Client: An exposed methionine sits among the strands of this site on LSm3, a U6 snRNA-associated Sm-like protein from Protostomia.

The target sequence is: MADDQEQQAPVQNVEEPLDLIRLSLDERIYVKMRNERELRGRLNAYDQHLNMILGDVEETVTTVEIDEETFEEIYKTTKRNIPMLFVRGDGVILVSPPMRTGT

The starting 65-residue minibinder is: NNEGKETVSFAEFLRLFRRLIRESGSRKEAQRRFRKLRRRYNVPYEEDEETPNAFFDLMLRLAAQ

In silico complex, binder last:
Amino acid sequence: MADDQEQQAPVQNVEEPLDLIRLSLDERIYVKMRNERELRGRLNAYDQHLNMILGDVEETVTTVEIDEETFEEIYKTTKRNIPMLFVRGDGVILVSPPMRTGT
Amino acid sequence: NNEGKETVSFAEFLRLFRRLIRESGSRKEAQRRFRKLRRRYNVPYEEDEETPNAFFDLMLRLAAQ
Repeated sequence: MADDQEQQAPVQNVEEPLDLIRLSLDERIYVKMRNERELRGRLNAYDQHLNMILGDVEETVTTVEIDEETFEEIYKTTKRNIPMLFVRGDGVILVSPPMRTGT
Repeated sequence: NNEGKETVSFAEFLRLFRRLIRESGSRKEAQRRFRKLRRRYNVPYEEDEETPNAFFDLMLRLAAQ
């Protein structure tokens, strides 16, 4: 009964993101965000909307410029360390938990 | 190192949050105090008027455990 919460699937394919996230509690994870923002940090907490609290975070933001001499795209990367970061779930594209060997 | 004076572990942050909740008489008061707590420890936030309270609500869930 608790397993048939398919109330019309208005949320699309919210299949097992919470299971993968739950297994990653207190582990380092990789989070791909919108706007060319990537995060690596320890997962301290999460909720059903994929809002997360990460610790010891390395944030990488990539921006693109046009080189006026070569007319090529130049990717510039900015990194910073954030001791504790709240991540909004609506900006999350991908969460990649660490490989866990045999449970 | 001076870095440790401006940071807080998640465990300690959660402990401070629990105390804040016990001492607050309303949700609004707790939210105001939570804003000050975030500022005190330089915890970045991106909340705006359209997505308020998500961080606070997650902390509430954790505090209830």

Consultant: That methionine is the target's Met84, which forms a hydrophobic surface with Ile53 and Phe86. The binder covers it with its first and third helices and a loop. All structures and binding effects here are computed from modelled interfaces, not measured.

Client: Each candidate puts substitutions into the best binder so far, the baseline. What about F10D, F55V and L58M? All three original residues touch target Ile53, with Phe10 also on Asn44 and Met84, Phe55 on Phe86, and Leu58 on Ala45 and Tyr46.

Consultant: Together they are predicted to impair binding severely, leaving no reliable bound arrangement. A charge on the hydrophobic surface and the loss of two rings could both contribute.

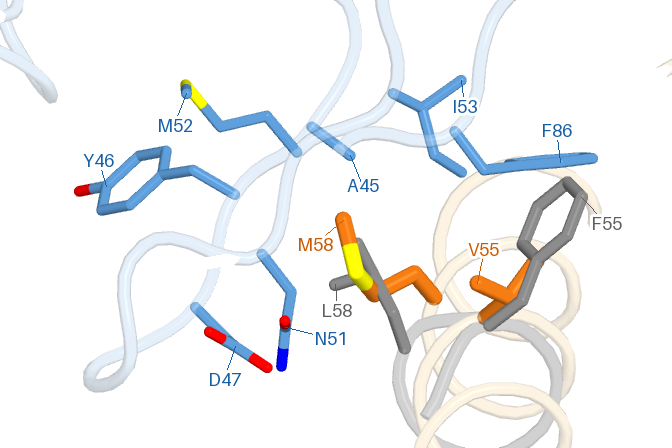
Binder substitutions L58M and F55V near target Tyr46, Ile53 and Phe86, with old side chains gray, new ones orange and target residues blue. Dashes in these pictures mark polar contacts in a single prediction; only those that persist from model to model count as bonds in the text.

Client: And F55V with E46Q? Binder Phe55 rests on target Ile53 and Phe86, while the loop's Glu46 grazes target Arg88.

Consultant: Predicted binding is again badly impaired, and the binder cannot be placed with confidence. Valine may be too short to replace the ring, though its effect isn't isolated.

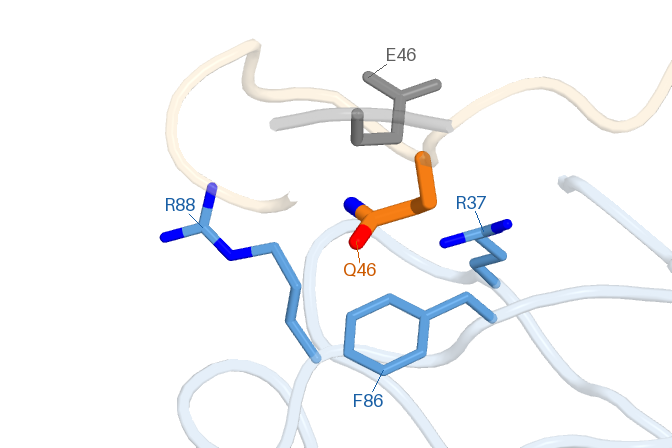
E46Q overlaid on the earlier pose, near target Arg37, Phe86 and Arg88.

Client: How about F13E and P52L? Binder Phe13, in the first helix, touches target Met84; Pro52, in the third, has no stable contact.

Consultant: This pair is predicted to improve binding and becomes the baseline. Glu13 still meets target Met84, and Leu52 gains no steady partner. The binder shifts: its Phe10 gains target Gly55 and Pro83, and its Leu58 gains Asn51, while its Val43 and Pro44 lose contacts. The new seating may explain the benefit.

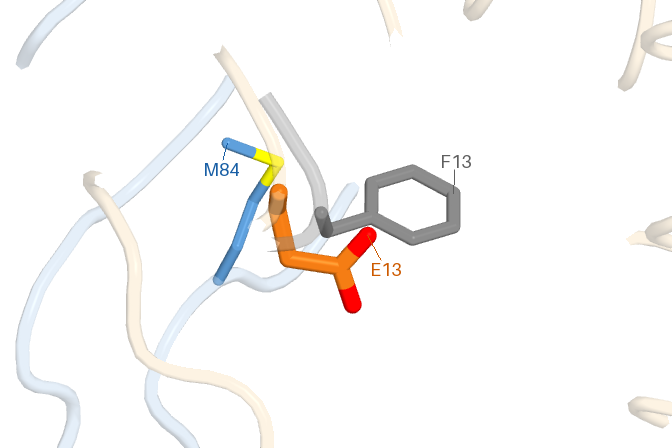
F13E beside target Met84, with the old binder overlaid on the new pose.

Client: What do E13D and L58Y do? Binder Glu13 touches target Met84, and Leu58 sits among target Ala45, Tyr46, Asn51, Met52, Ile53 and Phe86.

Consultant: They are predicted to impair binding greatly. Asp13 keeps its contact, Tyr58 hydrogen-bonds to the target's Tyr46 backbone, and binder Arg61 pairs with target Asp47. But the pose moves and Phe10 loses target Gly55 and Pro83, so the added bonds may come at the expense of fit.

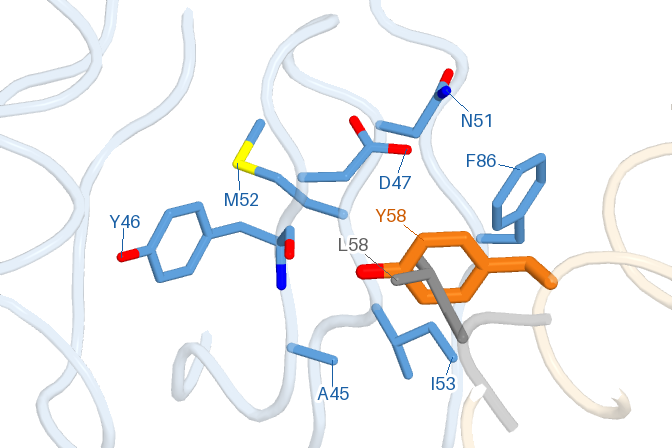
L58Y among target Tyr46, Asp47, Ile53 and Phe86.

Client: Take S9Y with T51Q. Binder Ser9 brushes target Pro83; Thr51, in the third helix, touches target Phe86 and hydrogen-bonds to Arg88.

Consultant: The prediction is sharply impaired binding, with no dependable pose. Glutamine may overshoot threonine's short hydrogen bond, or tyrosine may crowd the edge.

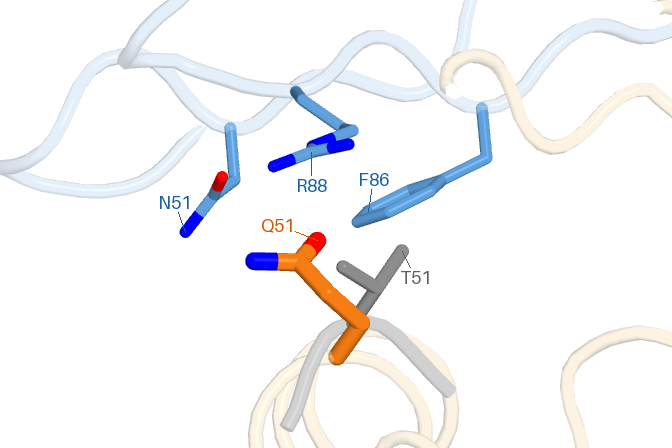
T51Q near target Asn51, Phe86 and Arg88.

Client: What of E13F, A30L and E46P? Of these binder positions, only Glu13 has a steady partner, target Met84.

Consultant: Binding is predicted to be heavily impaired. Phe13 keeps that partner and binder Pro44 regains target Leu85, but Phe10 loses target Gly55 and Pro83, and Leu62 loses Asn44. Restoring the ring may undo the earlier seating, although the other two substitutions could act indirectly.

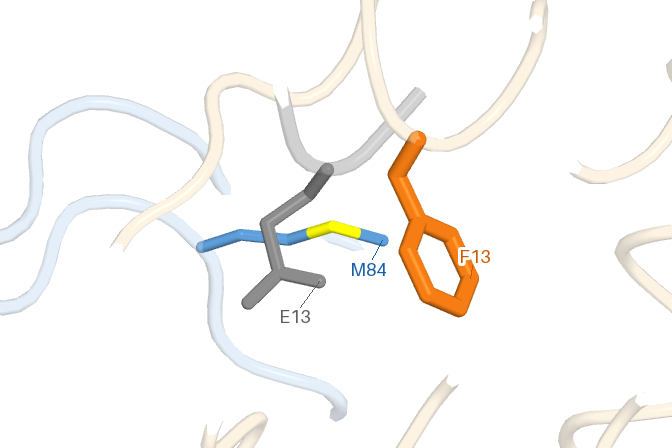
E13F beside target Met84.

Client: And T7V with F10N? Binder Thr7 skims target Pro83, while Phe10 lies against target Asn44, Gly55, Pro83 and Met84.

Consultant: That candidate is predicted to impair binding substantially. Val7 has no stable contact, and Asn10 only grazes the ring's four partners. A small polar amide probably cannot cover this patch.

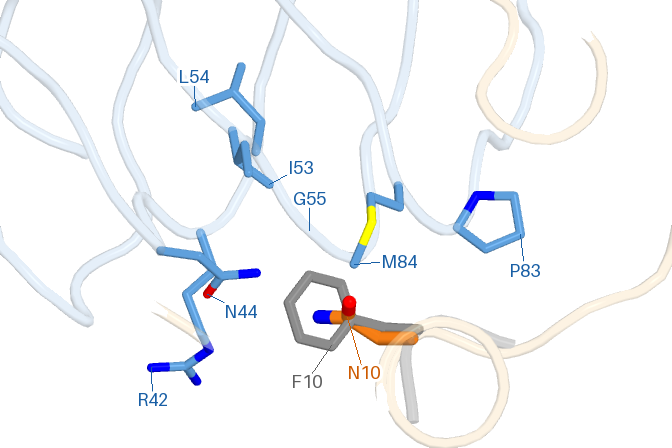
F10N near target Asn44, Gly55, Pro83 and Met84.

Client: Suppose the substitutions are F10V, L14F and A54V. Phe10 covers that same patch; binder Leu14 lightly touches target Met84, and Ala54 skims target Asn51 and Phe86.

Consultant: A large impairment of binding is predicted. In a shifted pose, Val10 keeps only target Asn44 and Met84, Phe14 finds no steady partner, and Val54 meets target Asn51. Hydrophobic character alone may be insufficient at position 10.

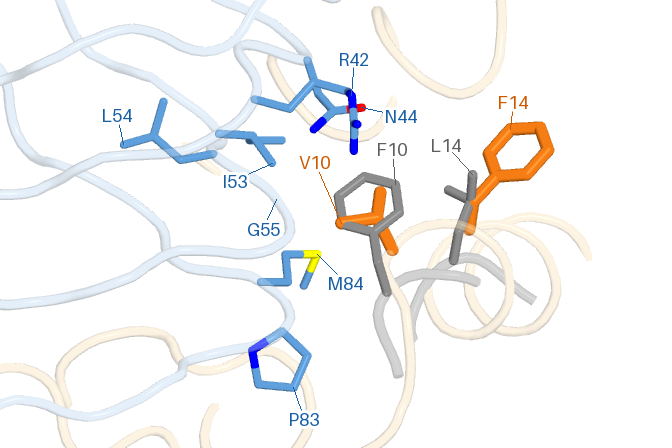
F10V and L14F near target Asn44, Pro83 and Met84.

Client: What about E46I, A54W and L62T? Binder Glu46 has no steady contact, Ala54 grazes target Asn51 and Phe86, and Leu62 meets target Asn44 and Ile53.

Consultant: These are predicted to impair binding drastically, and no convincing complex emerges. Tryptophan may be too bulky beneath the third helix, while threonine offers less hydrophobic surface than leucine.

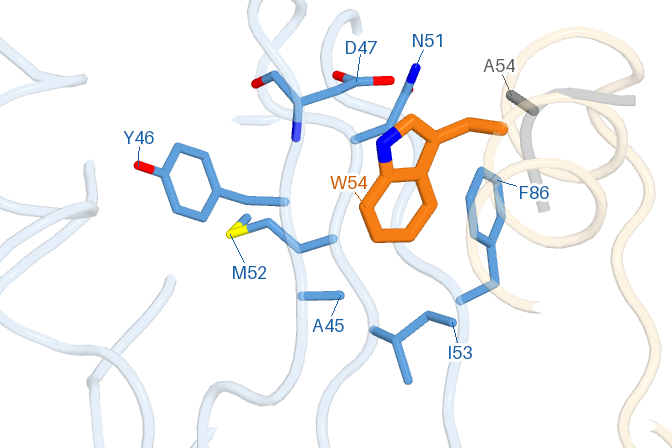
A54W overlaid on the earlier pose, near target Asn51, Ile53 and Phe86.

Client: And F55N with R61I? Binder Phe55 spans target Ile53 and Phe86; Arg61 hydrogen-bonds to the target's Tyr46 backbone.

Consultant: Modelled binding is severely impaired, with the binder's placement uncertain. The likely costs are lost aromatic packing and a hydrogen bond that isoleucine's side chain cannot make.

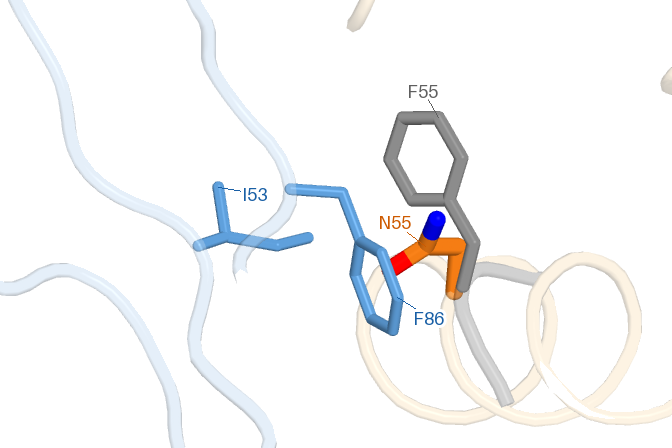
F55N overlaid on the earlier pose, beside target Ile53 and Phe86.

Client: How do F10S, F55M and L62Y fare? Phe10 covers the target's Met84 patch, Phe55 its Ile53 and Phe86, and Leu62 its Asn44 and Ile53.

Consultant: They are predicted to impair binding by a wide margin. Ser10 retains only target Met84, Met55 trades target Ile53 for Asn51 and Val87, and Tyr62 hydrogen-bonds to target Asn44. The new contacts apparently cannot repay the loss of both phenylalanines.

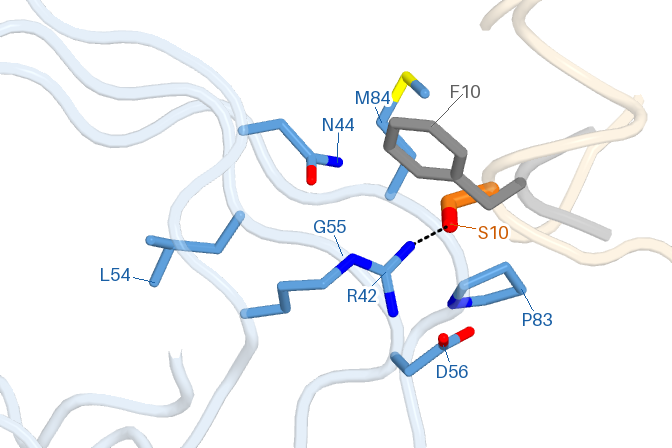
F10S near target Asn44, Gly55, Pro83 and Met84.

Client: Consider R22K, R38L and E46P, in the binder's first helix, second helix and loop. None of the old residues steadily touches the target.

Consultant: Binding is predicted to improve, so all three join the baseline. Lys22 and Leu38 make no stable contact, Pro46 brushes target Phe86, and binder Pro44 regains target Ile82 and Leu85. Proline may stiffen the loop helpfully, but E46P also appears in an earlier losing candidate, so it guarantees nothing.

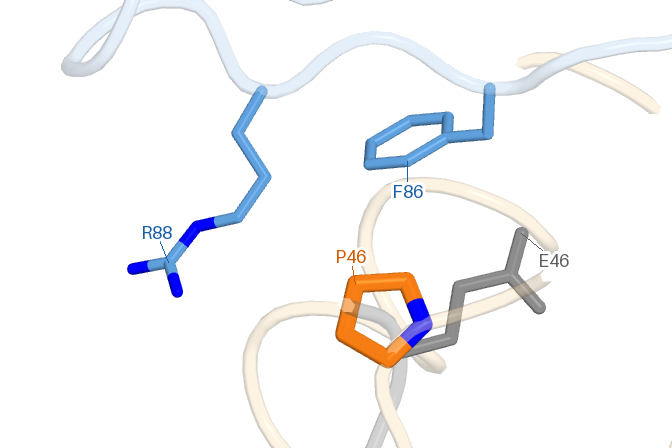
E46P near target Phe86 and Arg88.

Client: What happens with A54G, F55D and L58V? All three old residues touch target Phe86, and the latter two also reach target Ile53.

Consultant: This set is predicted to impair binding strongly. The pose shifts, Gly54 loses contact, and Val58 keeps just target Asn51 and Phe86. Asp55 forms a salt bridge with target Arg88 as binder Asp48 loses its own. Stripping this helix face of hydrophobic bulk probably does the damage.

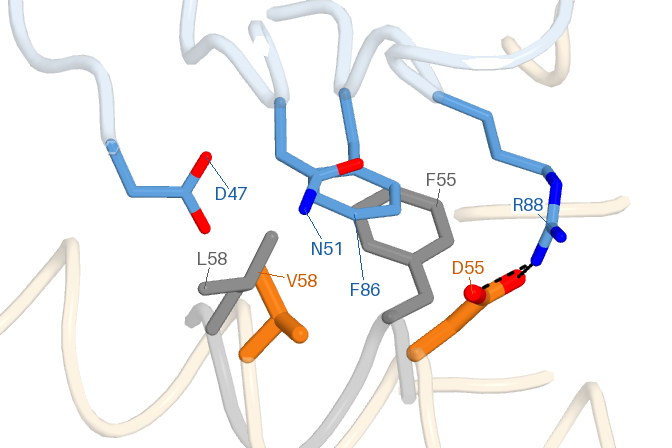
L58V and F55D near target Asn51, Phe86 and Arg88, with the old binder overlaid on the new pose.

Client: And E13S, D48I and F55S? Glu13 touches target Met84, the loop's Asp48 pairs with target Arg88, and Phe55 covers target Ile53 and Phe86.

Consultant: Greatly impaired binding is the prediction, without a trustworthy pose. Removing a salt bridge and a ring together plausibly leaves too little grip.

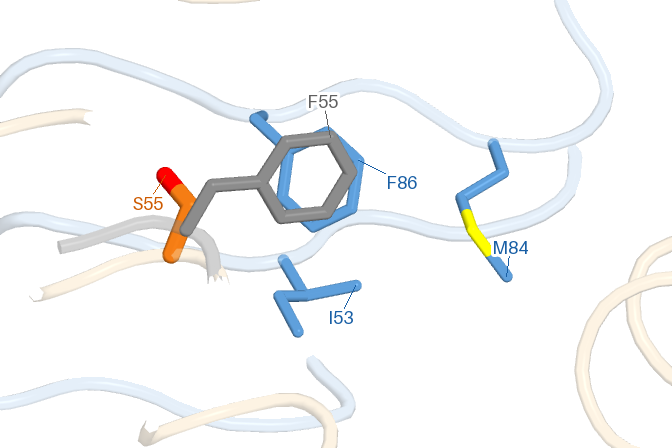
F55S near target Ile53, Met84 and Phe86.

Client: What about V8P, E13L and P44H? Binder Val8 grazes target Pro83, Glu13 meets target Met84, and Pro44 lies on target Ile82 and Leu85.

Consultant: The trio is predicted to improve binding and is carried forward. His44 keeps both contacts and adds backbone-to-backbone hydrogen bonds with target Met84 and Phe86; Pro8 and Leu13 only brush Met84. Binder Thr7, Tyr45 and Glu50 gain target Pro83, Phe86 and Arg88 respectively, though Asp48's salt bridge goes. Proline lacks a backbone NH, so replacing it may let the loop pair with the target's strand, but P44H isn't tested alone.

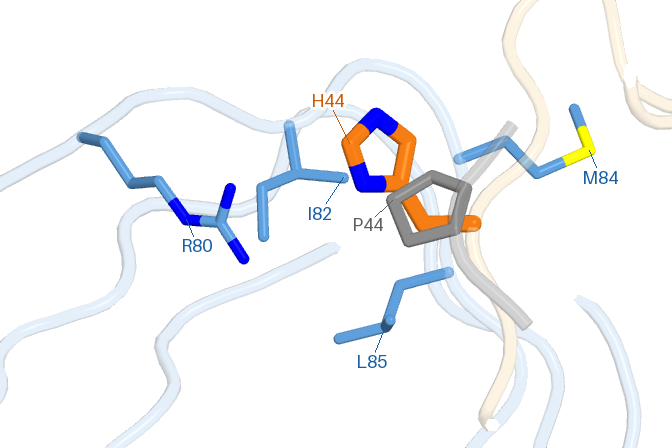
P44H beside target Ile82, Met84 and Leu85.

Client: How about F10I, T51D and A54W? Phe10 now touches target Asn44, Ile53 and Met84. Binder Thr51 and Ala54 meet target Phe86, and Thr51 bonds to Arg88.

Consultant: They are predicted to impair binding severely. Ile10 misses target Met84, Asp51 disengages, and Trp54 meets target His49 and Asn51 instead. Binder Glu50 and Phe55 also lose contacts, suggesting a poorer fit along the third helix.

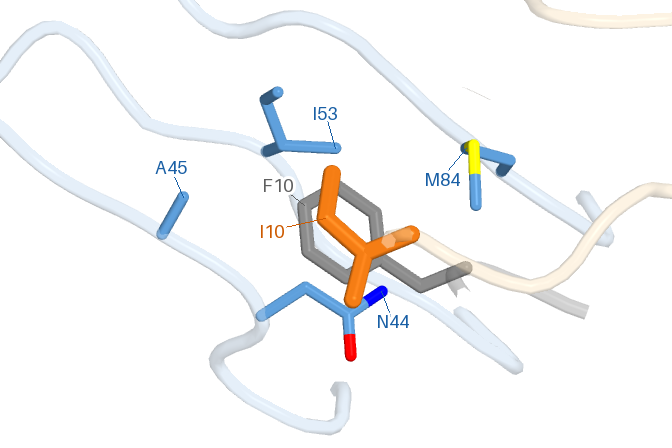
F10I near target Asn44, Ile53 and Met84.

Client: And F10T, V43K and A54W? Binder Phe10 and the loop's Val43 share target Met84, while Ala54 touches target Phe86.

Consultant: Predicted binding is deeply impaired, and no pose is credible. Polar groups around the methionine could be responsible, as could the tryptophan.

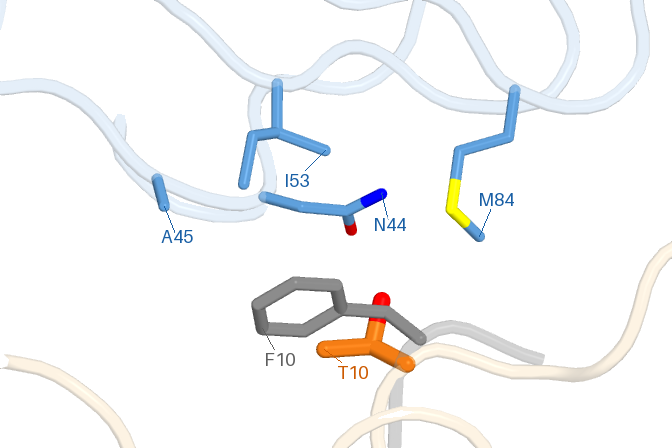
F10T overlaid on the earlier pose, near target Asn44, Ile53 and Met84.

Client: What do F10W, L13V and T51W give? Phe10 covers target Asn44, Ile53 and Met84, Leu13 skims that methionine, and Thr51 bonds to target Arg88.

Consultant: A major impairment of binding is expected. Trp10 keeps all three partners and Val13 touches target Met84. Trp51 reaches target Asn51, Arg88 and Asp90 without the hydrogen bond, and binder Glu50 loses its salt bridge to Arg88. Disrupting those polar contacts may be the main cost.

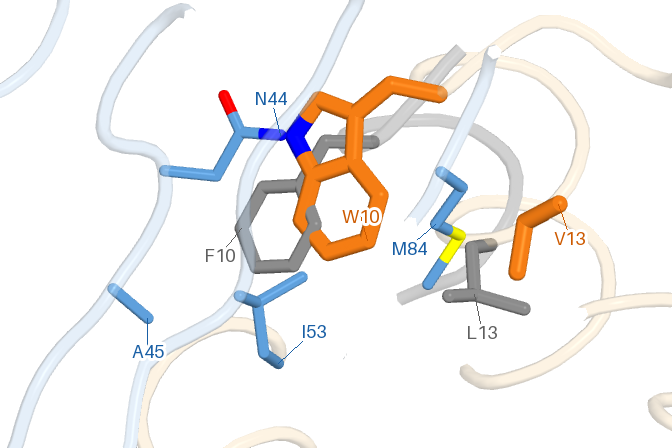
F10W and L13V near target Asn44, Ile53 and Met84.

Client: And H44W, E50K and L58F? His44 lies along the target's strand, Glu50 pairs with target Arg88, and Leu58 touches target Ala45, Tyr46 and Ile53.

Consultant: This candidate is predicted to impair binding, though less drastically. Trp44 preserves the backbone bonds and Phe58 widens its contacts, but Lys50 scarcely reaches target Arg88. Swapping attraction for like charges probably outweighs the extra packing.

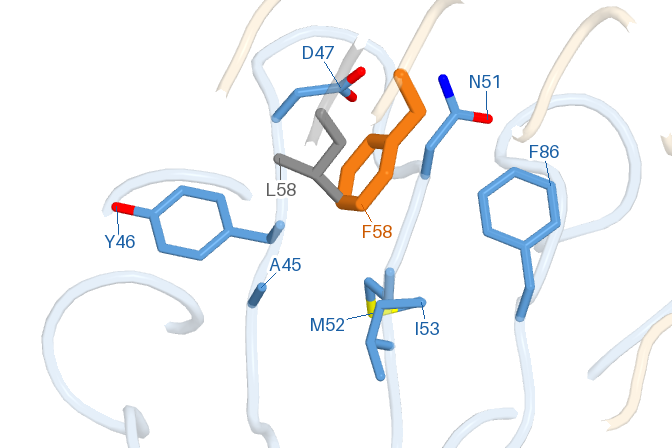
L58F among target Ala45, Tyr46, Ile53 and Phe86.

Client: Which design is best overall?

Consultant: The one carrying V8P, F13L, R22K, R38L, P44H, E46P and P52L. Together these are predicted to improve binding greatly over the start, with a confidently modelled interface.

Its sequence is: NNEGKETPSFAELLRLFRRLIKESGSRKEAQRRFRKLLRRYNVHYPEDEETLNAFFDLMLRLAAQ

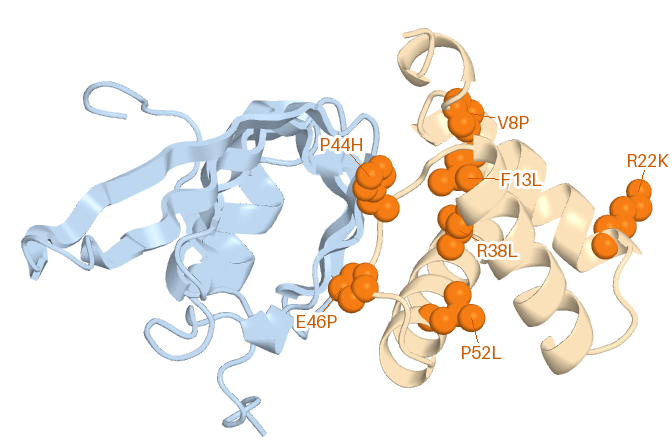
The final complex, with the target pale blue, the binder pale orange and side chains that differ from the start as orange spheres.

Client: So what does this target want from a binder?

Consultant: The predictions favor a hydrophobic center: phenylalanine at binder position 10 against target Asn44, Ile53 and Met84, another at 55 across target Ile53 and Phe86, and leucine at 58 on target Ala45, Tyr46 and Ile53. Binder Val43, Leu62 and a small Ala54 complete that surface. Around it, they favor a residue at 44 whose backbone can pair with the target's strand, plus Glu50 and Thr51 to hold target Arg88.

They disfavor combinations that shrink either phenylalanine or make it polar, add bulk at 51, 54 or 58, or set a positive charge opposite that arginine. Since every candidate combines substitutions, each single-position preference remains an inference.